# Substitutions in a minibinder against a metal-sensitive transcriptional regulator

The target was a metal-sensitive transcriptional regulator from *Anaerotalea alkaliphila*, and the sequence used may cover only one domain. The site was an extended, almost entirely helical surface, approached by a 94-residue minibinder with three helices.

Target sequence: MIYEIHTPWGYKTEGKYVENENDAILKRLRRIEGQVKGIIRMVEEESTCDQILTQVSAVRAATNKVGGLILERYYEKRLGEVEAGVNPAQTFQELIATTQKFLGFLQEVEGARHE

Starting binder: EDIKELLEELKEYVKDDDDDDKDDKKFRKKLKKLIKKLFVLMMRAFIKQTLKYIRQMENNPDDDDEFNKENLRFLKKDLKEDKKALRDIIDADD

The two are predicted to dock like this:
Amino acid sequence: MIYEIHTPWGYKTEGKYVENENDAILKRLRRIEGQVKGIIRMVEEESTCDQILTQVSAVRAATNKVGGLILERYYEKRLGEVEAGVNPAQTFQELIATTQKFLGFLQEVEGARHE
Amino acid sequence: EDIKELLEELKEYVKDDDDDDKDDKKFRKKLKKLIKKLFVLMMRAFIKQTLKYIRQMENNPDDDDEFNKENLRFLKKDLKEDKKALRDIIDADD
Repeated sequence: MIYEIHTPWGYKTEGKYVENENDAILKRLRRIEGQVKGIIRMVEEESTCDQILTQVSAVRAATNKVGGLILERYYEKRLGEVEAGVNPAQTFQELIATTQKFLGFLQEVEGARHE
Repeated sequence: EDIKELLEELKEYVKDDDDDDKDDKKFRKKLKKLIKKLFVLMMRAFIKQTLKYIRQMENNPDDDDEFNKENLRFLKKDLKEDKKALRDIIDADD
């Protein structure tokens, strides 16, 4: 009896799970790469500061979305390990450490002070 | 807010408790609750920031550039996906 893995990490081996998870994050990173190349062209063409900074802000937002996807993948995997009974004390400490980083990430996403 | 208090409470559970029995179940429930709250806050922050950048790009008079149109389309797609993800997280009964 072949049992499909339903953990956040393991999924069917039809290549779909690997392509979907890595593909989603990689696809967004490739979009960011294209956005950065576009900013390079704007600098070379002497686009205005407002135009360039608007695109820089969009890249920062897109990068934050990648961070969110990475965190989602991480918690799906680690919470699955906790439910399977894999060394819960050590896993809990690692989860706490990552959750502190998550909170710091959220503070950065909410932005810097303004006047 | 109460998220920082929950996080500190969970840190105390991990540090103080050598008993890995009942606290393990209690810890898991609190941790899942905290993680859910953090993802809700993250999605709300993403929605707010994405809307801000969409408005900034729509107010910028370079709208005949295909690069800017493509970026705006991606931001609008991200907004739709973030709103759906937020609803899915809130509706989950775990």

Every structure and outcome here was computed, and none was confirmed by experiment. All substitutions were made in the binder, and each design was built on the running best and compared with it.

## Design 1: D82F

With D82F, predicted binding was weaker. In helix 3, aspartate had formed a salt bridge with target K65, whereas phenylalanine only rested against that lysine. Distant binder contacts with target Q93 and I96 also disappeared, so the missing charge pair may not have been the cause. The start remained the running best.

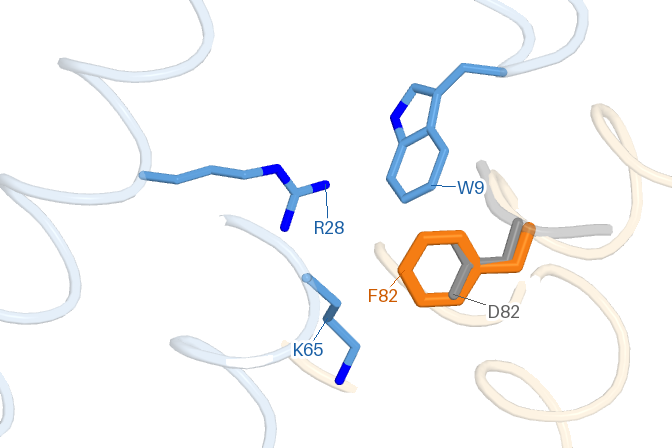
D82F near target W9, R28 and K65, with the old side chain in gray, the new one in orange and target residues in blue. Dashes in these pictures mark polar contacts in a single prediction; some don't hold up in repeat predictions, and the text doesn't count them.

## Design 2: F39K

F39K was predicted to be severely damaging and was discarded. The helix 2 phenylalanine had nestled among target L71, E72, Y75 and F102. Lysine formed salt bridges with target E72 and E76 but left the leucine and both aromatic rings. The charge pairs apparently could not replace that hydrophobic packing.

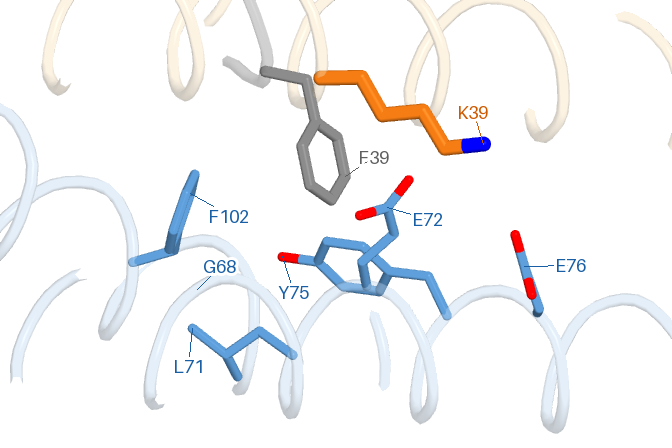
F39K among target L71, E72, Y75, E76 and F102.

## Design 3: F67L

Predicted affinity fell with F67L, which was not kept. From helix 3, the phenylalanine had covered target Q35, G38, M42 and Q55, while leucine reached only G38 and Q55. Glycine leaves room on a helix surface, and a broad ring probably filled it better.

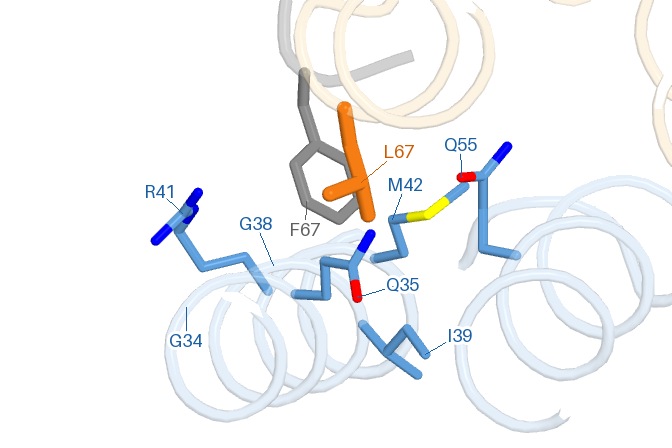
F67L beside target Q35, G38, M42 and Q55.

## Design 4: L10I

The modelled interface deteriorated sharply with L10I, and it was dropped. Leucine in helix 1 had touched target I96, but the variant could not be placed reliably on the target. Isoleucine branches closer to the backbone and may have fitted the helix poorly, though there were no dependable contacts to support this.

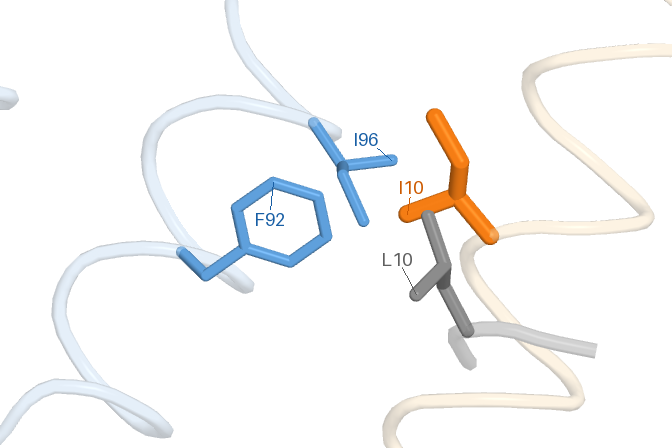
L10I near target F92 and I96.

## Design 5: D24L

D24L gave weaker predicted binding and was set aside. Both aspartate and leucine lay against target F92 from helix 2, so the more hydrophobic side chain found no new partner. Binder L10, V14 and F27 lost contacts around target Q93 and I96, for reasons the local change did not reveal.

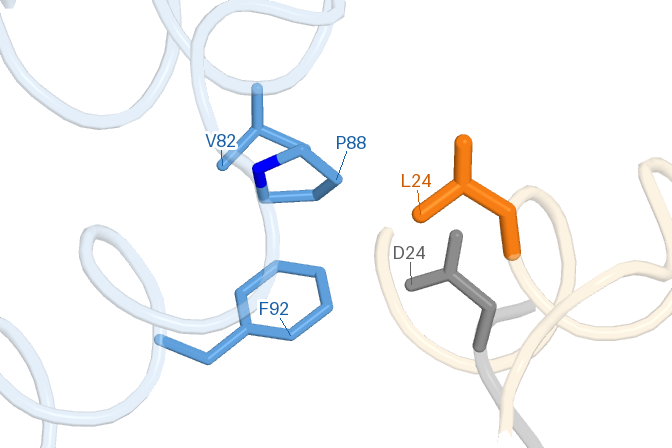
D24L near target V82, P88 and F92.

## Design 6: A45I/D62N

Predicted affinity fell steeply with A45I/D62N, and neither substitution was kept. Binder A45 in helix 2 had touched target E110, whereas isoleucine held no consistent contact. Loop position 62 stayed against target Q51. The binder also settled into a different position, perhaps because of the added bulk at 45, although the pairing left the cause open.

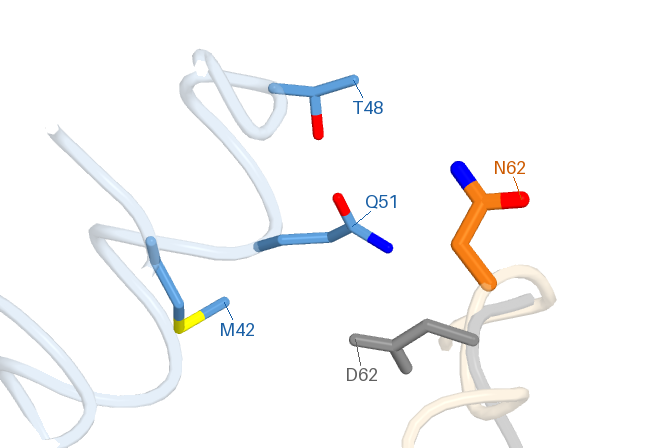
D62N near target M42, T48 and Q51.

## Design 7: F46R

F46R was predicted to be damaging and was not adopted. The helix 2 ring had spread across target N64, K65, G68 and V109. Arginine gained a salt bridge with target E72, but of its old partners it kept only K65, now facing a like charge. Lost surface coverage and repulsion plausibly outweighed the gain.

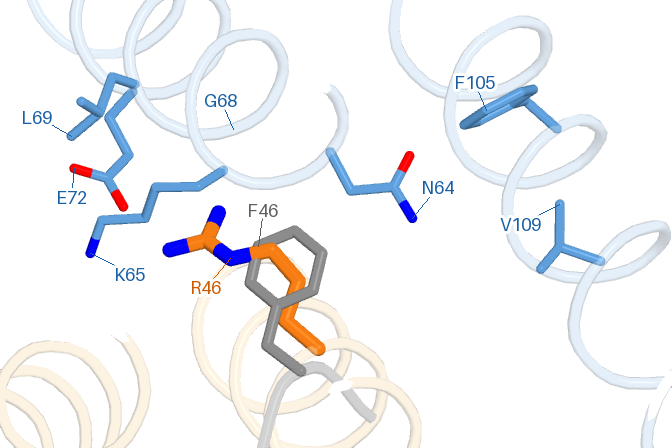
F46R among target N64, K65, G68, E72 and V109.

## Design 8: Q49F

With Q49F, the modelled interface deteriorated greatly, leaving the start as the running best. The helix 2 glutamine had only grazed target V109 and E110, and the variant yielded no trustworthy bound arrangement. A rigid ring may have been too bulky here, but no contacts were available to show it.

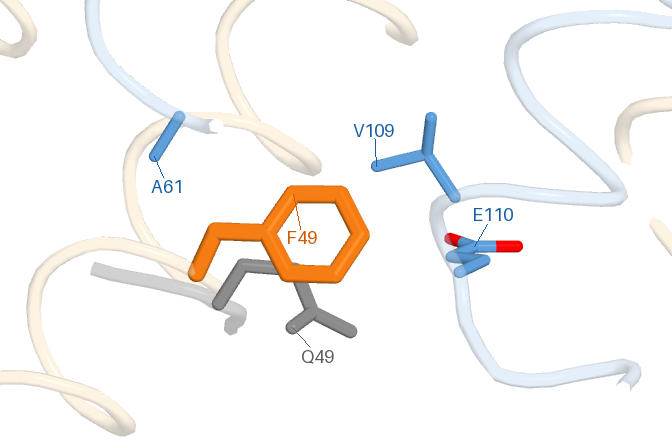
Q49F near target A61, V109 and E110.

## Design 9: R28I/Y53D

Predicted affinity rose with R28I/Y53D, which became the running best. Both positions lay in helix 2. At binder position 28, isoleucine kept arginine's contacts with target V82 and F92, offering these nonpolar partners an uncharged side chain. At 53, tyrosine had leaned on target S57 and A61, whereas aspartate hydrogen-bonded to S57, as binder Q49 now also did. Either substitution could have supplied the benefit.

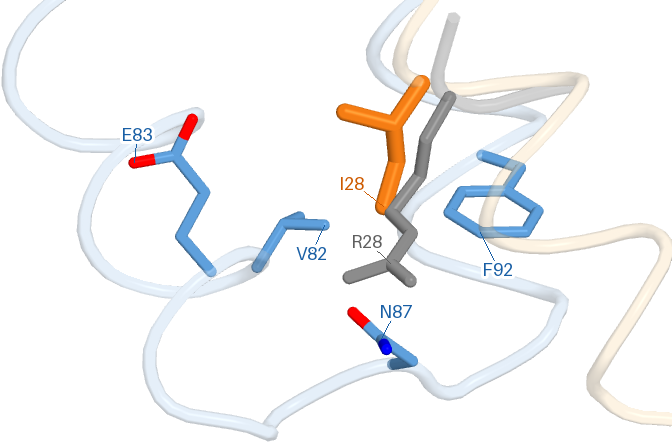
R28I beside target V82 and F92.

## Design 10: L31A

L31A made predicted binding much weaker and was rejected. Leucine in helix 2 had pressed against target L95, while alanine merely brushed target Y75 and L79. Binder I28 and F39 also lost touch with target F92 and L71, respectively. The short side chain probably left a gap that loosened the surrounding hydrophobic packing.

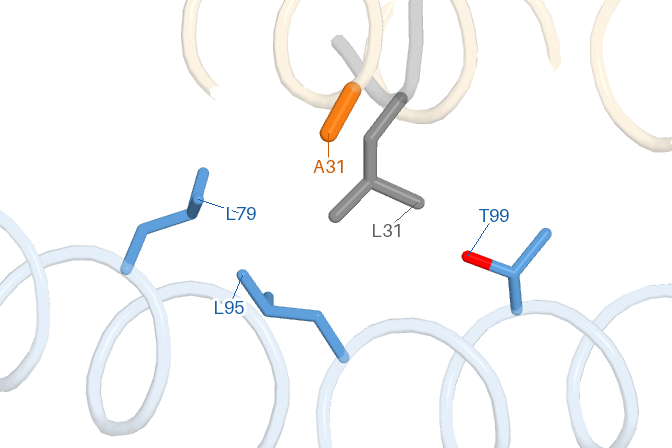
L31A near target L79, L95 and T99.

## Design 11: D82F

On the R28I/Y53D background, D82F improved the modelled interface and joined the running best. As in design 1, a salt bridge with target K65 gave way to a ring against the lysine, whose chain is largely nonpolar. This time the distant contacts near target I96 survived, although binder Q49 lost its hydrogen bond to target S57. The similar local change did not explain the opposite outcomes, which suggested a dependence on the rest of the binder.

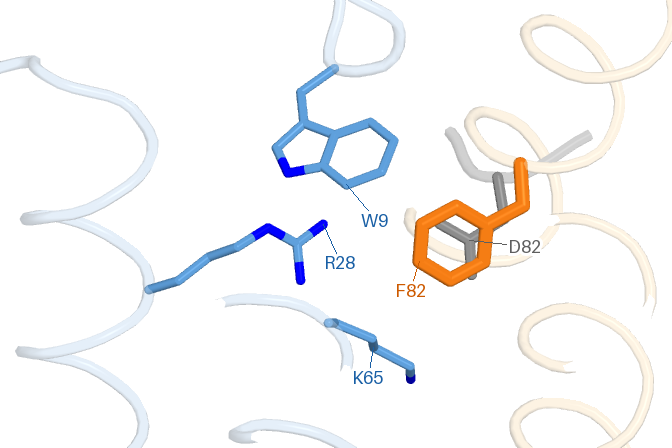
D82F near target W9, R28 and K65.

## Design 12: F39L/E81Q

F39L/E81Q was predicted to be tolerated, without a gain, and was not carried forward. Leucine at 39 kept target E72 and F102 but no longer reached L71 or Y75. In helix 3, glutamine at 81 turned a salt bridge with target R28 into a hydrogen bond. Unlike lysine in design 2, leucine preserved some hydrophobic packing, which may have been enough.

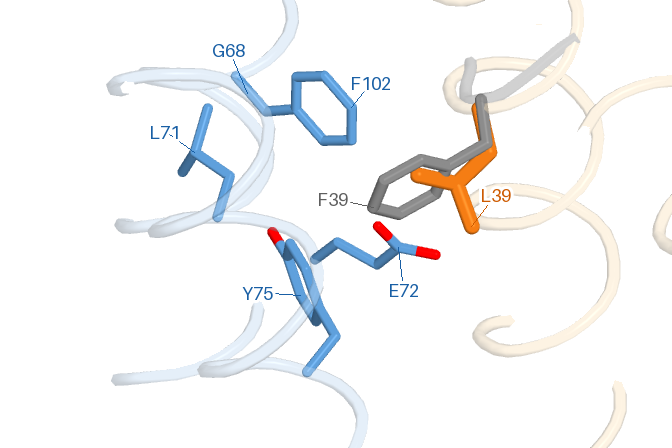
F39L among target L71, E72, Y75 and F102.

## Design 13: N60G/N71Y

Predicted affinity fell with N60G/N71Y, so the running best stood. Binder loop residue N60 had skimmed target D50, Q51 and T54, and glycine made no lasting contact. In helix 3, tyrosine gave up N71's hydrogen bond to target Q55 for faint contact with Q35 and A58, while binder F67 lost target G38. Either a poorly fitting ring or a more flexible loop could have been responsible.

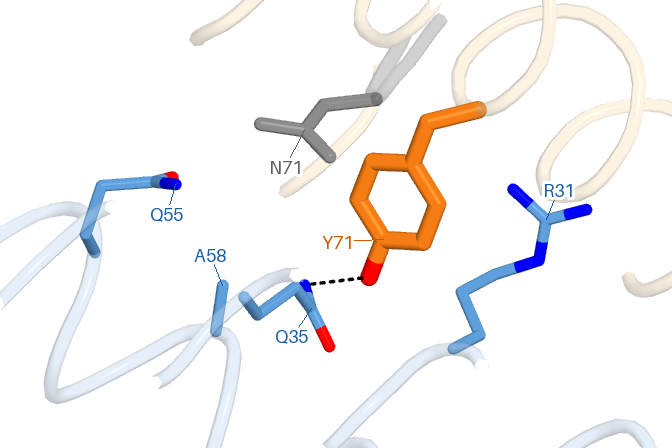
N71Y near target R31, Q35, Q55 and A58.

## Design 14: L10A/K77E

The modelled interface deteriorated with L10A/K77E, and the pair was dropped. Alanine at 10 still touched target I96, and position 77 in helix 3 stayed clear of the target with either charge. The contacts offered little explanation, though a smaller side chain at 10 or the charge reversal could have disturbed the binder's own helices.

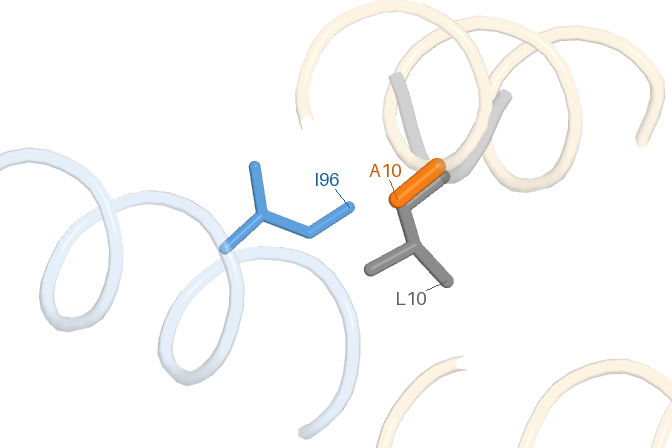
L10A beside target I96.

## Design 15: Y13K/F46E

Y13K/F46E was predicted to be strongly damaging and was discarded. Position 13 in helix 1 did not engage the target before or after. Glutamate at 46 hydrogen-bonded to target N64 but gave up K65 and G68, and binder T50 lost its hydrogen bond to K65. Together with design 7, this suggested that the patch suited a ring better than either charge, although Y13K may have contributed.

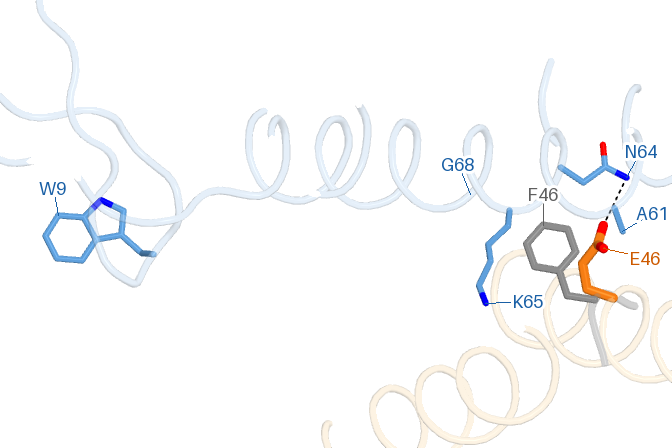
F46E near target N64, K65 and G68.

## Design 16: D62N/F74W

Predicted binding was essentially unchanged by D62N/F74W, and the running best stayed. Loop position 62 remained against target M42, and tryptophan in helix 3 lay against target R31 as phenylalanine had. The larger ring found no further partner. This made A45I the likelier source of trouble in design 6, though the backgrounds differed.

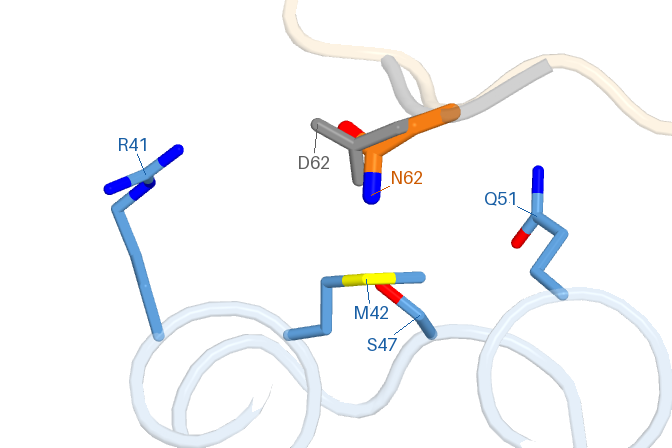
D62N near target R41, M42, S47 and Q51.

## Design 17: V14L

With V14L, predicted affinity fell, and the substitution was not kept. Valine in helix 1 had touched target Q93 and I96, whereas leucine kept Q93 and exchanged I96 for F92. Binder K4 and L7 gained contacts with target L103 and I96, respectively. The longer side chain may have altered how the helix sat, but the contacts gave no clear cause.

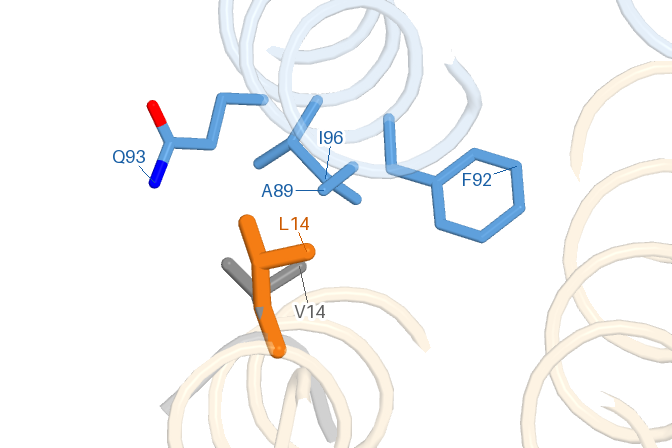
V14L near target F92, Q93 and I96.

## The resulting binder

The overall best was design 11, carrying R28I/Y53D/D82F. Its interface was modelled with confidence, and its predicted binding was stronger than that of the start.

Final binder: EDIKELLEELKEYVKDDDDDDKDDKKFIKKLKKLIKKLFVLMMRAFIKQTLKDIRQMENNPDDDDEFNKENLRFLKKDLKEFKKALRDIIDADD

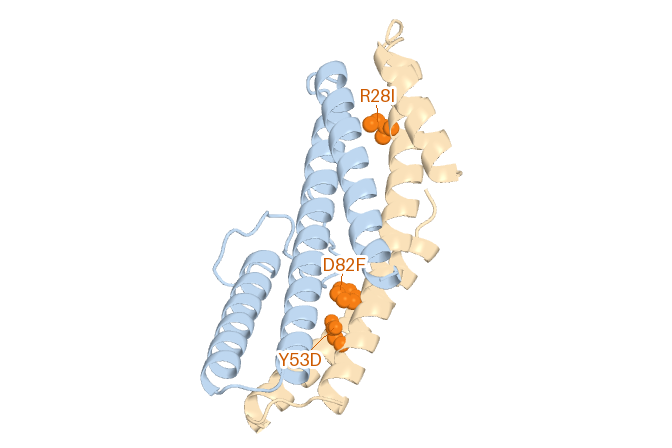
The final complex, with the target in pale blue, the binder in pale orange and side chains that differ from the start as orange spheres.

## What the target wants from a binder

The predictions favored a hydrophobic face on binder helix 2. That meant L31 against target L95, phenylalanine or possibly leucine at 39 against target F102, and a ring at 46 over target N64, K65 and G68. Binder L38 and M42 also met target F102 and L106, but were never varied. In helix 1, L10 and V14 beside target I96 fared better than the alternatives tried.

In helix 3, the models preferred F67 over target G38 and accepted either ring tried at 74 against target R31. Polar contacts ran from binder N71 to target Q55 and from binder D78 and E81 to target R28, though glutamine appeared acceptable at 81. Binder I28 and D53 were favored as a pair, and F82 only on that background.

The predictions argued against charges at binder positions 39 and 46, even when they formed new polar contacts, and against smaller side chains at 31 and 67. They also disfavored leucine at 24, phenylalanine at 49 and probably isoleucine at 45, so adding hydrophobic bulk was no general route to stronger predicted binding.